Designing a minibinder against a Sordariales RNA helicase

The site considered here, on an RNA helicase from the fungal order Sordariales, poses a problem of mixed chemistry. Strands, loops and a helix bring aromatic and aliphatic side chains close to histidines, amides and backbone groups. A partner has to cover nonpolar surface while compensating any polar group that it takes away from water.

The target sequence, which may be one domain of the protein, is: MATKFPPQRLLSHQSIPTMVHHYYLFLNQRLKDAHLVHLCNEAQKASQTTAIFTRSVSETQRVSRLLNTLKIGVVSLQSDLSPSARAASLDKLRRKECYAIVTTDVTAAGLDPIPQVDRIINFSLTWKMNPEIYTQRISNISHVGNLGLAITFVTQ

The starting binder, 65 residues long, is: ELEILFVIFRIMQYAAKNYKVVVDEEEFKEFFKRLKEKFKSKGASGKAIRFLEFMEKKFKELRKR

The two are predicted to dock like this:
């Protein structure tokens, strides 16, 4: 028989919204990869997970290769993954076998969304970028725990 | 390119209304310096350069509070 009452702690301190700081880095295009690598290393040292949003599948693949070559293990979310392959990839992030995920907005969305993360990095923006898409990306930041960071690369 | 600056301004305006916004001042100044130089080298009008300076000022105001 199921219990009638929820735990009394549902309204406790664990429901406090995460504060999010929004950083805008005005960068030369040539420096985006170096800043990304630094930020990913910093987050991993702090045991914090990061979602990296790119503008395209090809950019996702390039960034994933860069990070893996530099021994920064990442989950690359590609649109052609089977449901089971996608779930396995996302489980690596959930288990903290990898601390970063690289994806597009479209690939991140859907019935099996990416796990909540501690930080997001807007590595690239599209010409369609607007407050709604920005808010959707931020919604991937965990609502419980530490200070969340939203970092946006602004380039020419 | 001017369109993307407007998009970013709208996003920062939204963020500044609801959250804390942080910008590195040195990177910001260098970015706009290079952007203006790039526009001048391509023969941009004085009106376009003045728009970039207006946008730079608006971004500065947004960052303060």
């Amino acid at each position: 028989m199921a219990t009638k009452f929820p735990p009394q702690r549902l309204l406790s301190h664990q429901s406090i919204p995460t504060m999010v700081h929004h950083y805008y880095l005005f960068l030369n295009q040539r420096l985006k990869d170096a800043h990304l690598v630094h930020l990913c290393n910093e987050a991993q040292k702090a045991s914090q997970t990061t979602a990296i949003f790119t503008r395209s599948v090809s950019e996702t693949q390039r960034v994933s290769r860069l990070l893996n070559t530099l021994k920064i293990g990442v989950v690359s979310l590609q649109s052609d993954l089977s449901p089971s392959a996608r779930a396995a990839s996302l489980d690596k992030l959930r288990r903290k076998e990898c601390y970063a995920i690289v994806t597009t907005d479209v690939t991140a969305a859907g019935l099996d969304p990416i796990p909540q993360v501690d930080r997001i990095i807007n590595f690239s923006l599209t010409w369609k970028m607007n407050p709604e898409i920005y808010t959707q990306r931020i919604s991937n930041i965990s609502h419980v725990g530490n200070l969340g960071l939203a970092i946006t690369f602004v380039t020419q | 390119e001017l369109e993307i600056l407007f998009v970013i301004f709208r996003i920062m305006q939204y963020a500044a209304k609801n959250y804390k916004v942080v910008v590195d001042e040195e990177e910001f100044k260098e970015f706009f310096k290079r952007l203006k130089e790039k526009f001048k080298s391509k023969g941009a009008s004085g009106k376009a350069i003045r728009f970039l300076e207006f946008m730079e000022k608006k971004f500065k105001e947004l960052r303060k509070r």

All structures and changes in binding described here come from computation, and none has been measured in the laboratory. Each mutant is made from the working design, the best binder so far, and compared with it. Mutations are always in the binder.

1. Met12 to His in the first helix, Phe28 to Met in the second and Phe59 to Asp in the third are made together. The starting design has no reliably placed complex, so the old residues have no assignable partners. Relative to the start, the mutations make the predicted interaction weaker, and they are dropped. The mutant is not reliably placed either. Losing nonpolar side chains may disturb the binder's own packing, but no single mutation can be blamed.

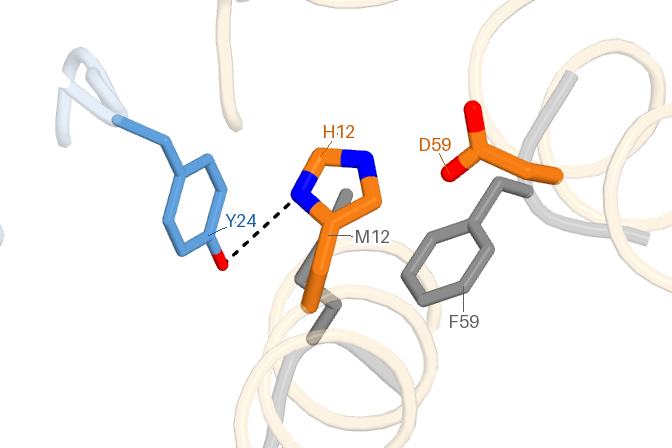
Met12 to His and Phe59 to Asp near target Tyr24, with the old binder laid onto the new pose, old side chains gray, new ones orange and target residues blue. Here and below, any dashes link polar atoms that lie close in one sampled model; only those that persist from model to model count as bonds in the text.

2. Val7 to Gly removes a first-helix side chain whose partners are likewise undefined. The effect on predicted binding is neutral, and valine stays. With the binder's position still uncertain, the result says little about what this residue needs.

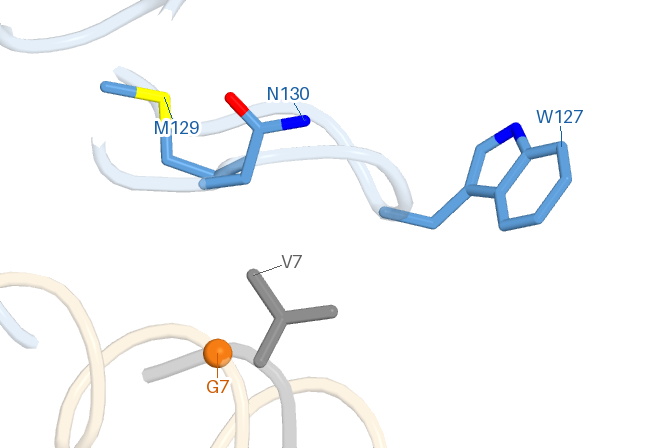
Val7 to Gly, with target Trp127, Met129 and Asn130.

3. Val22 to His changes the loop after the first helix, again at a residue with no established contacts. The variant shows far better predicted binding and becomes the working design. A defined complex now appears: binder His22 hydrogen-bonds to target His21, lies against that residue and target Tyr23, and pairs its backbone with those of target His22 and Tyr24. Valine has the same backbone groups, so the imidazole probably contributes by holding the loop in register along the target's strand.

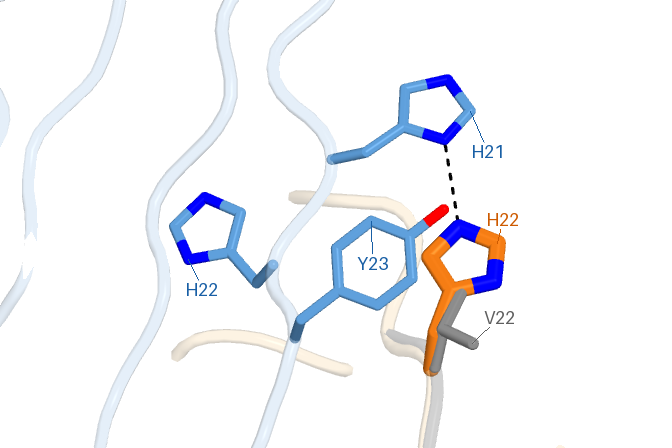
Val22 to His, with target His21, His22 and Tyr23.

4. Phe31 to Trp enlarges a second-helix ring that rests on target Phe26, Val154 and Thr155. Predicted affinity improves, and the mutation is carried forward. Tryptophan keeps those partners, reaches target Leu27 and Gln156, and hydrogen-bonds to the backbone of target Leu27 and Val154, while its own backbone bonds to target Gln156. The indole offers more surface and an NH donor, a combination that seems suited to a nonpolar patch bordered by backbone carbonyls.

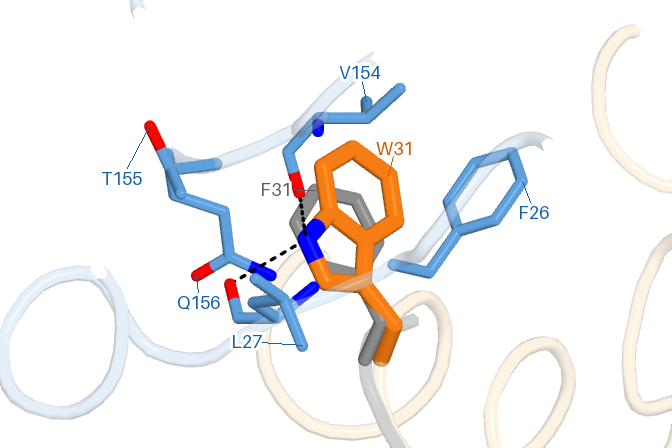
Phe31 to Trp, with target Phe26, Leu27, Val154, Thr155 and Gln156.

5. Val7 to Pro alters a residue that now leans on target Trp127 and Met129. The mutant should bind just as the working design does, according to the model, and is not kept. Proline touches only target Met129, while binder Ile4 loses target Thr126 and binder Leu8's predecessor at that position, Ile8, loses target Leu125. Proline usually strains a helix, but it may be tolerated this close to the amino terminus.

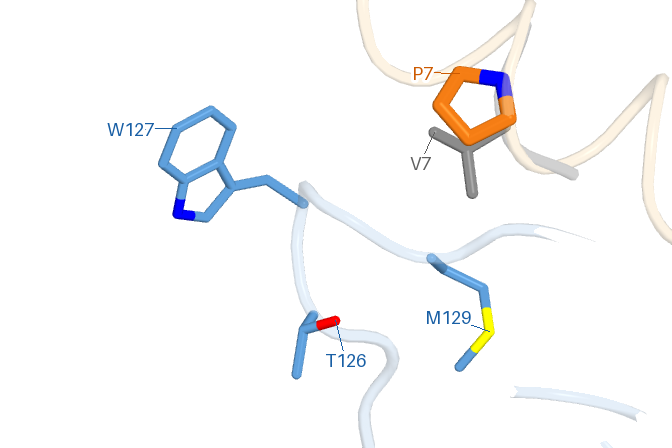
Val7 to Pro, with target Thr126, Trp127 and Met129.

6. Lys20 to Glu reverses the charge of a loop residue that lies against target His21 and pairs its backbone with target His22. Modelled in the complex, the variant is seemingly no different as a binder, so lysine remains. Glutamate makes the same contacts, which suggests that the backbone matters more here than the charge.

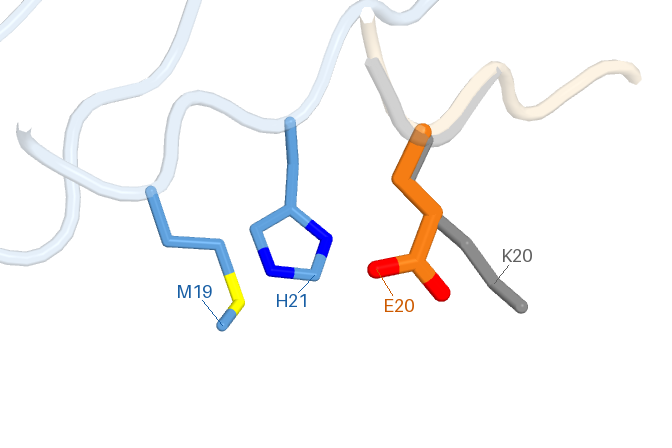
Lys20 to Glu, with target Met19 and His21.

7. Glu27 to Lys reverses a charge in the second helix, where the glutamate only grazes target Phe26. The predicted interaction is neither stronger nor weaker, and the mutation is set aside. Lysine makes equally slight contact, so either side chain presumably remains mostly in water.

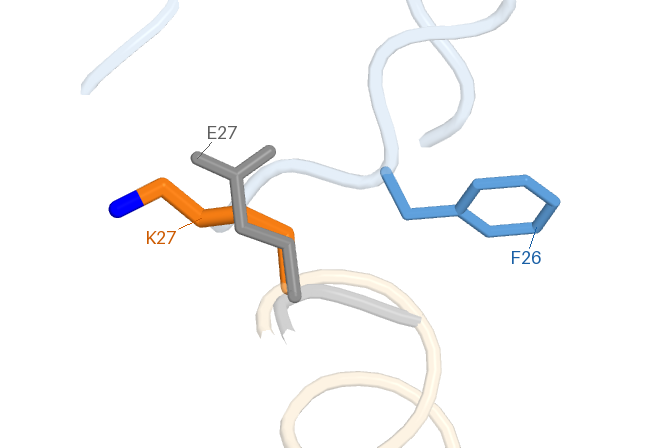
Glu27 to Lys, with target Phe26.

8. Tyr14 to Arg replaces a first-helix ring that sits against target Pro131 and Tyr134 and hydrogen-bonds to target Thr135. The effect on computed binding is neutral, and tyrosine is retained. Arginine keeps target Pro131 and gains a salt bridge to target Glu132, but gives up the other partners. Binder Ile4 and Val7 also lose target Thr126 and Trp127, respectively. The ion pair may roughly repay these losses.

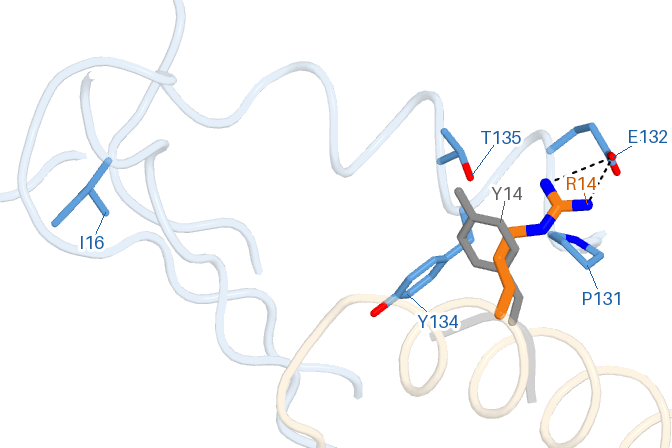
Tyr14 to Arg, with target Ile16, Pro131, Glu132, Tyr134 and Thr135.

9. Arg34 to His shortens a second-helix side chain that just brushes target Asn28 and Gln156. The variant shows unchanged predicted binding and is not adopted. Histidine rests against target Gln156 and hydrogen-bonds to it, but at the rim of an interface such a bond may do little more than replace one to water.

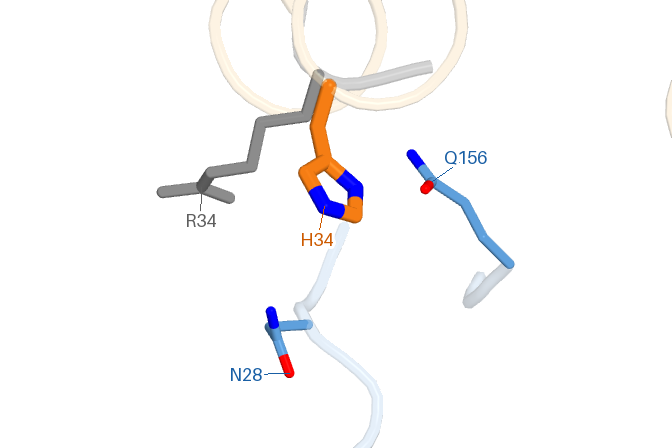
Arg34 to His, with target Asn28 and Gln156.

10. Ile8 to Leu, Ala15 to Ser and Lys20 to Pro are combined. Ile8 contacts target Leu125 and Val154, Ala15 contacts target His22 and Tyr24, and Lys20 lies along target His21 and His22. Predicted affinity improves, and all three mutations enter the working design. Leucine adds target Tyr24 and Phe26 to the old partners, serine hydrogen-bonds to target His22, Tyr24 and Tyr134, and proline reaches target Met19 while preserving the backbone pairing. Binder Ile4 and Val7 gain target Leu125, whereas binder Met12 loses target Phe26 and binder Tyr14 loses target Pro131. Better nonpolar fit, new polar bonds and a stiffer loop are all plausible causes that this mutant cannot separate.

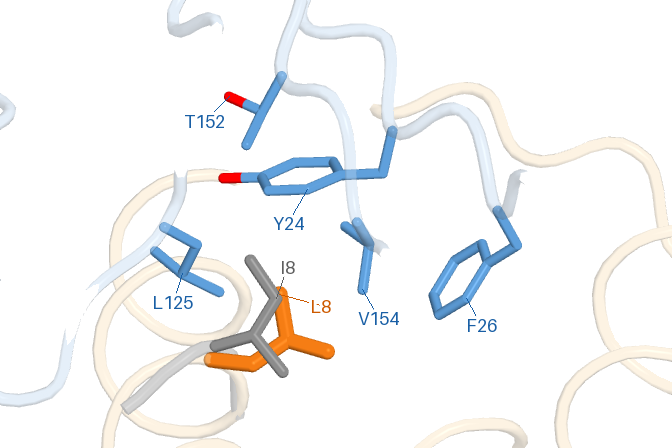
Ile8 to Leu, with target Tyr24, Phe26, Leu125, Thr152 and Val154.

11. Ile11 to Leu, Phe28 to Met and Trp31 to Phe are made together. Ile11 sits among target Tyr24, Met129, Asn130 and Tyr134, Phe28 meets target Phe26, and Trp31 spans target Phe26 and Val154 to Gln156. The mutant is expected to bind far less avidly than the working design and is discarded. Leucine adds contact with target Pro131 and a backbone hydrogen bond to target Tyr24, and methionine still meets target Phe26. Phenylalanine keeps the packing at position 31 but loses the hydrogen bonds, and binder Arg10 and Leu35 lose their partners. Undoing the gain of mutant 4 probably contributes, although the other mutations may share the cost.

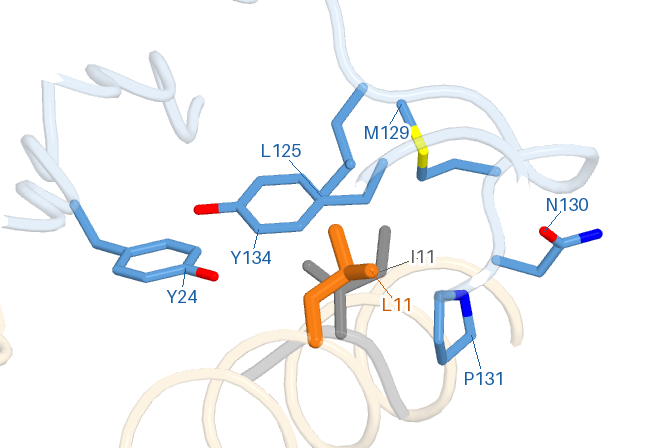
Ile11 to Leu, with target Tyr24, Leu125, Met129, Asn130, Pro131 and Tyr134.

12. Leu8 to Glu changes the side chain surrounded by target Tyr24, Phe26, Leu125 and Val154. In the model the variant is seemingly a far weaker binder, and leucine stays. The complex no longer has a dependable arrangement. A carboxylate in this hydrophobic cluster would have to shed its water with no positive charge to compensate, which is the likely penalty.

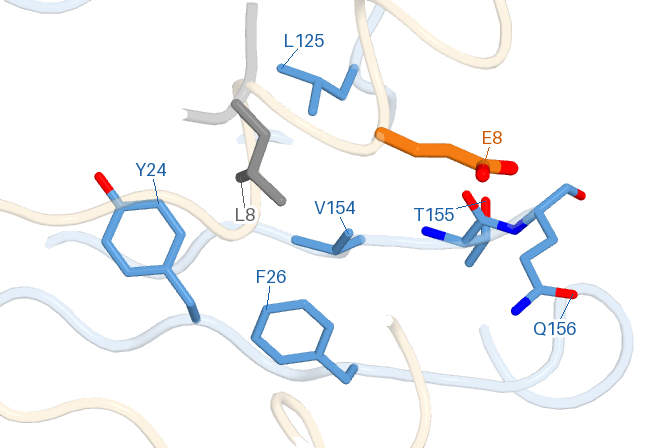
Leu8 to Glu, with the variant laid onto the earlier design's pose, and target Tyr24, Phe26, Leu125, Val154, Thr155 and Gln156.

13. Glu3 to Arg affects the start of the first helix, where glutamate has no lasting contact with the target. The predicted interaction is neither stronger nor weaker, and the working design stands. Arginine settles against target Trp127, a generally favorable pairing, but an exposed, flexible side chain may lose as much in freedom as it gains in contact.

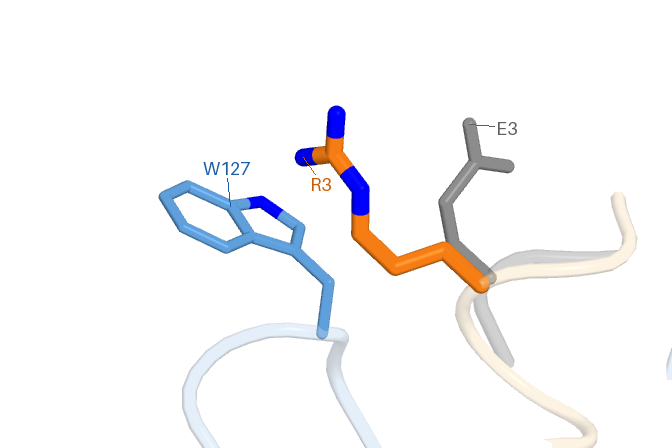
Glu3 to Arg, with target Trp127.

14. Ser15 to Ala removes the hydroxyl that bonds to target His22, Tyr24 and Tyr134. The effect on modelled binding is neutral, and serine is left in place. Alanine loses the hydrogen bonds but still fits against target His22 and Tyr24. Those bonds may only offset the cost of burying a hydroxyl, so the gain in mutant 10 more likely comes from binder Leu8, Pro20 or both.

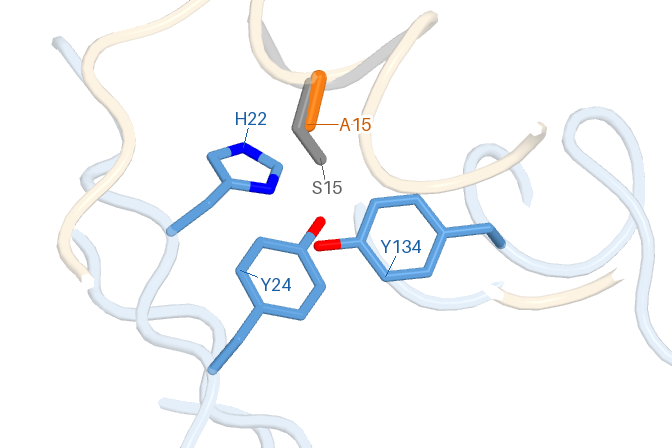
Ser15 to Ala, with target His22, Tyr24 and Tyr134.

15. Val7 to Pro is tried again, now that valine touches target Leu125 as well as Trp127 and Met129. The variant shows unchanged predicted binding and is not carried forward. Proline holds target Trp127 and Met129 but not Leu125, and binder Ile4 loses target Trp127. This end of the helix appears to tolerate small rearrangements.

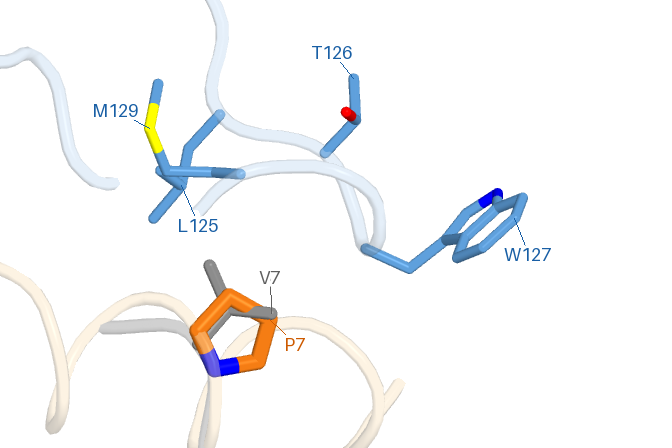
Val7 to Pro, with target Leu125, Thr126, Trp127 and Met129.

16. Tyr14 to Asp, Trp31 to Tyr and Phe39 to Leu are combined. Tyr14 engages target Tyr134 and Thr135, Trp31 covers target Phe26 and Val154 to Gln156, and Phe39, in the second helix, has no persistent target partner. Predicted affinity worsens greatly, and the mutant is rejected. Aspartate touches only target Pro131, and leucine stays clear of the target. Tyrosine keeps the packing at position 31, but bonds to the backbone of target Thr155 in place of the tryptophan's hydrogen bonds. Binder Ser15 also loses its packing on target Tyr24 and its bond to target Tyr134. Losing the indole, placing an acid near target Glu132 and loosening the binder's core could each contribute.

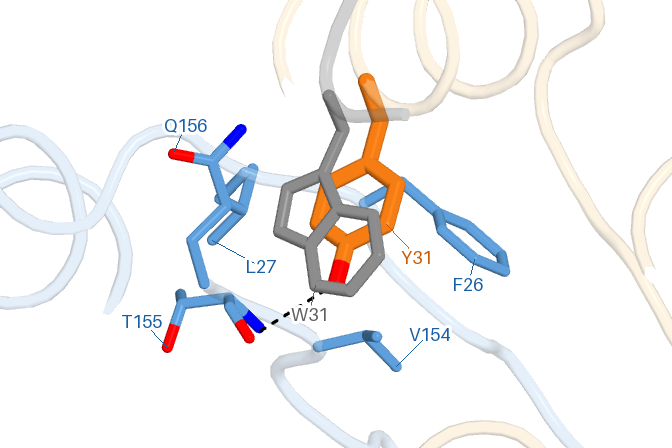
Trp31 to Tyr, with target Phe26, Leu27, Val154, Thr155 and Gln156.

17. Ile11 to Val, Glu27 to Asn and Arg34 to Gln are made together. Ile11 contacts target Tyr24, Met129, Asn130 and Tyr134, while Glu27 skims target Phe26 and Arg34 skims target Asn28 and Gln156. The mutant is predicted to bind just as the working design does and is not kept. Every position retains its partners. Valine apparently preserves enough of isoleucine's branched shape, and the polar replacements remain peripheral.

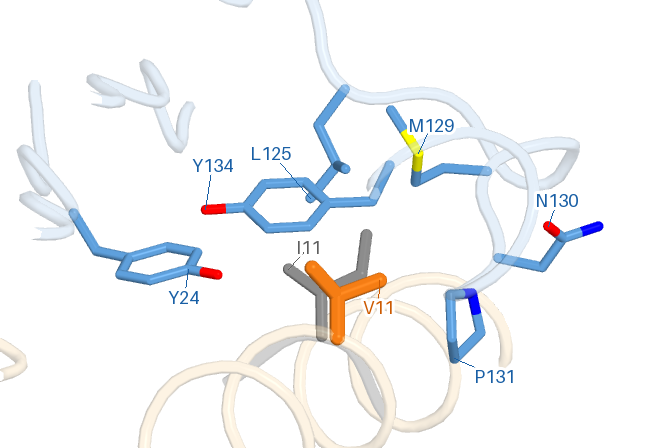
Ile11 to Val, with target Tyr24, Leu125, Met129, Asn130, Pro131 and Tyr134.

18. Phe28 to Met, on its own, replaces the ring that lies against target Phe26. Modelled with the target, the variant is seemingly a weaker binder, so phenylalanine stays. Methionine reaches the same partner, while binder Tyr14 gains target Pro131 and binder Val7 loses target Leu125. These contacts do not clearly explain the decline, but a rigid ring may fit target Phe26 or brace the binder better than a flexible thioether. The mutation may therefore account for some of the loss in mutants 1 and 11.

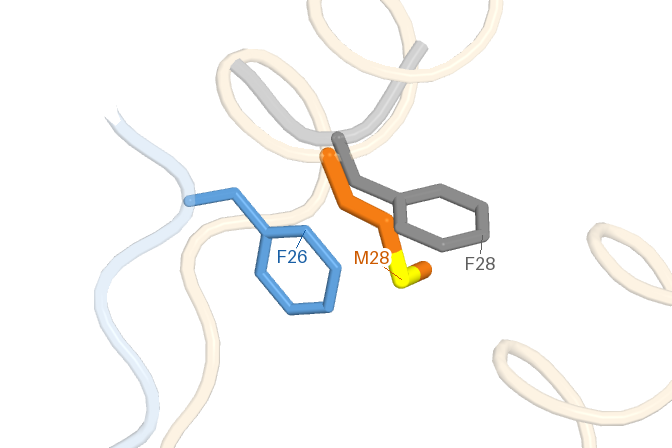
Phe28 to Met, with target Phe26.

The best design overall is mutant 10, which carries Ile8 to Leu, Ala15 to Ser, Lys20 to Pro, Val22 to His and Phe31 to Trp. It is predicted to bind far better than the start, through a confidently modelled interface.

Its sequence is: ELEILFVLFRIMQYSAKNYPVHVDEEEFKEWFKRLKEKFKSKGASGKAIRFLEFMEKKFKELRKR

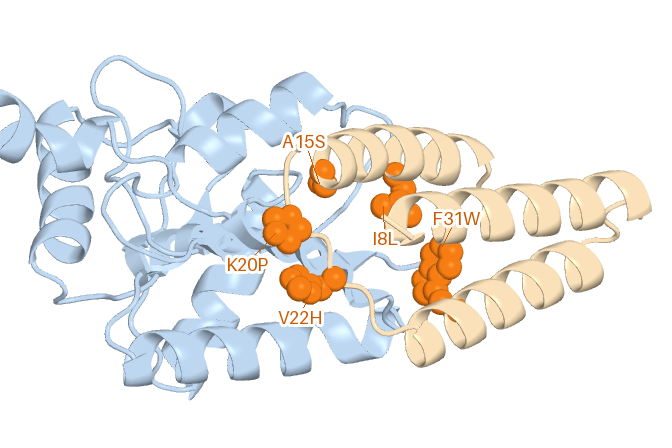
The whole final complex, with the target pale blue, the binder pale orange and the side chains that differ from the start as orange spheres.

For this target, the predictions favor a binder that pairs a loop with the strand from target His21 to Tyr24 and covers the neighboring hydrophobic surface. Histidine at binder position 22 appears to anchor the loop. Position 8 calls for an aliphatic side chain such as leucine among target Tyr24, Phe26, Leu125 and Val154. Tryptophan is preferred at position 31, where it both packs and hydrogen-bonds to target backbone, and phenylalanine at position 28, against target Phe26. Isoleucine or valine serves at position 11, serine or alanine at 15, and tyrosine or arginine at 14. Proline suits position 20, although its own contribution is untested.

The predictions argue against a carboxylate at binder position 8, methionine at 28 and smaller rings at 31. They give no reward for the changes tried at positions 3, 7, 27 and 34, where an added contact or a reversed charge leaves computed binding about the same.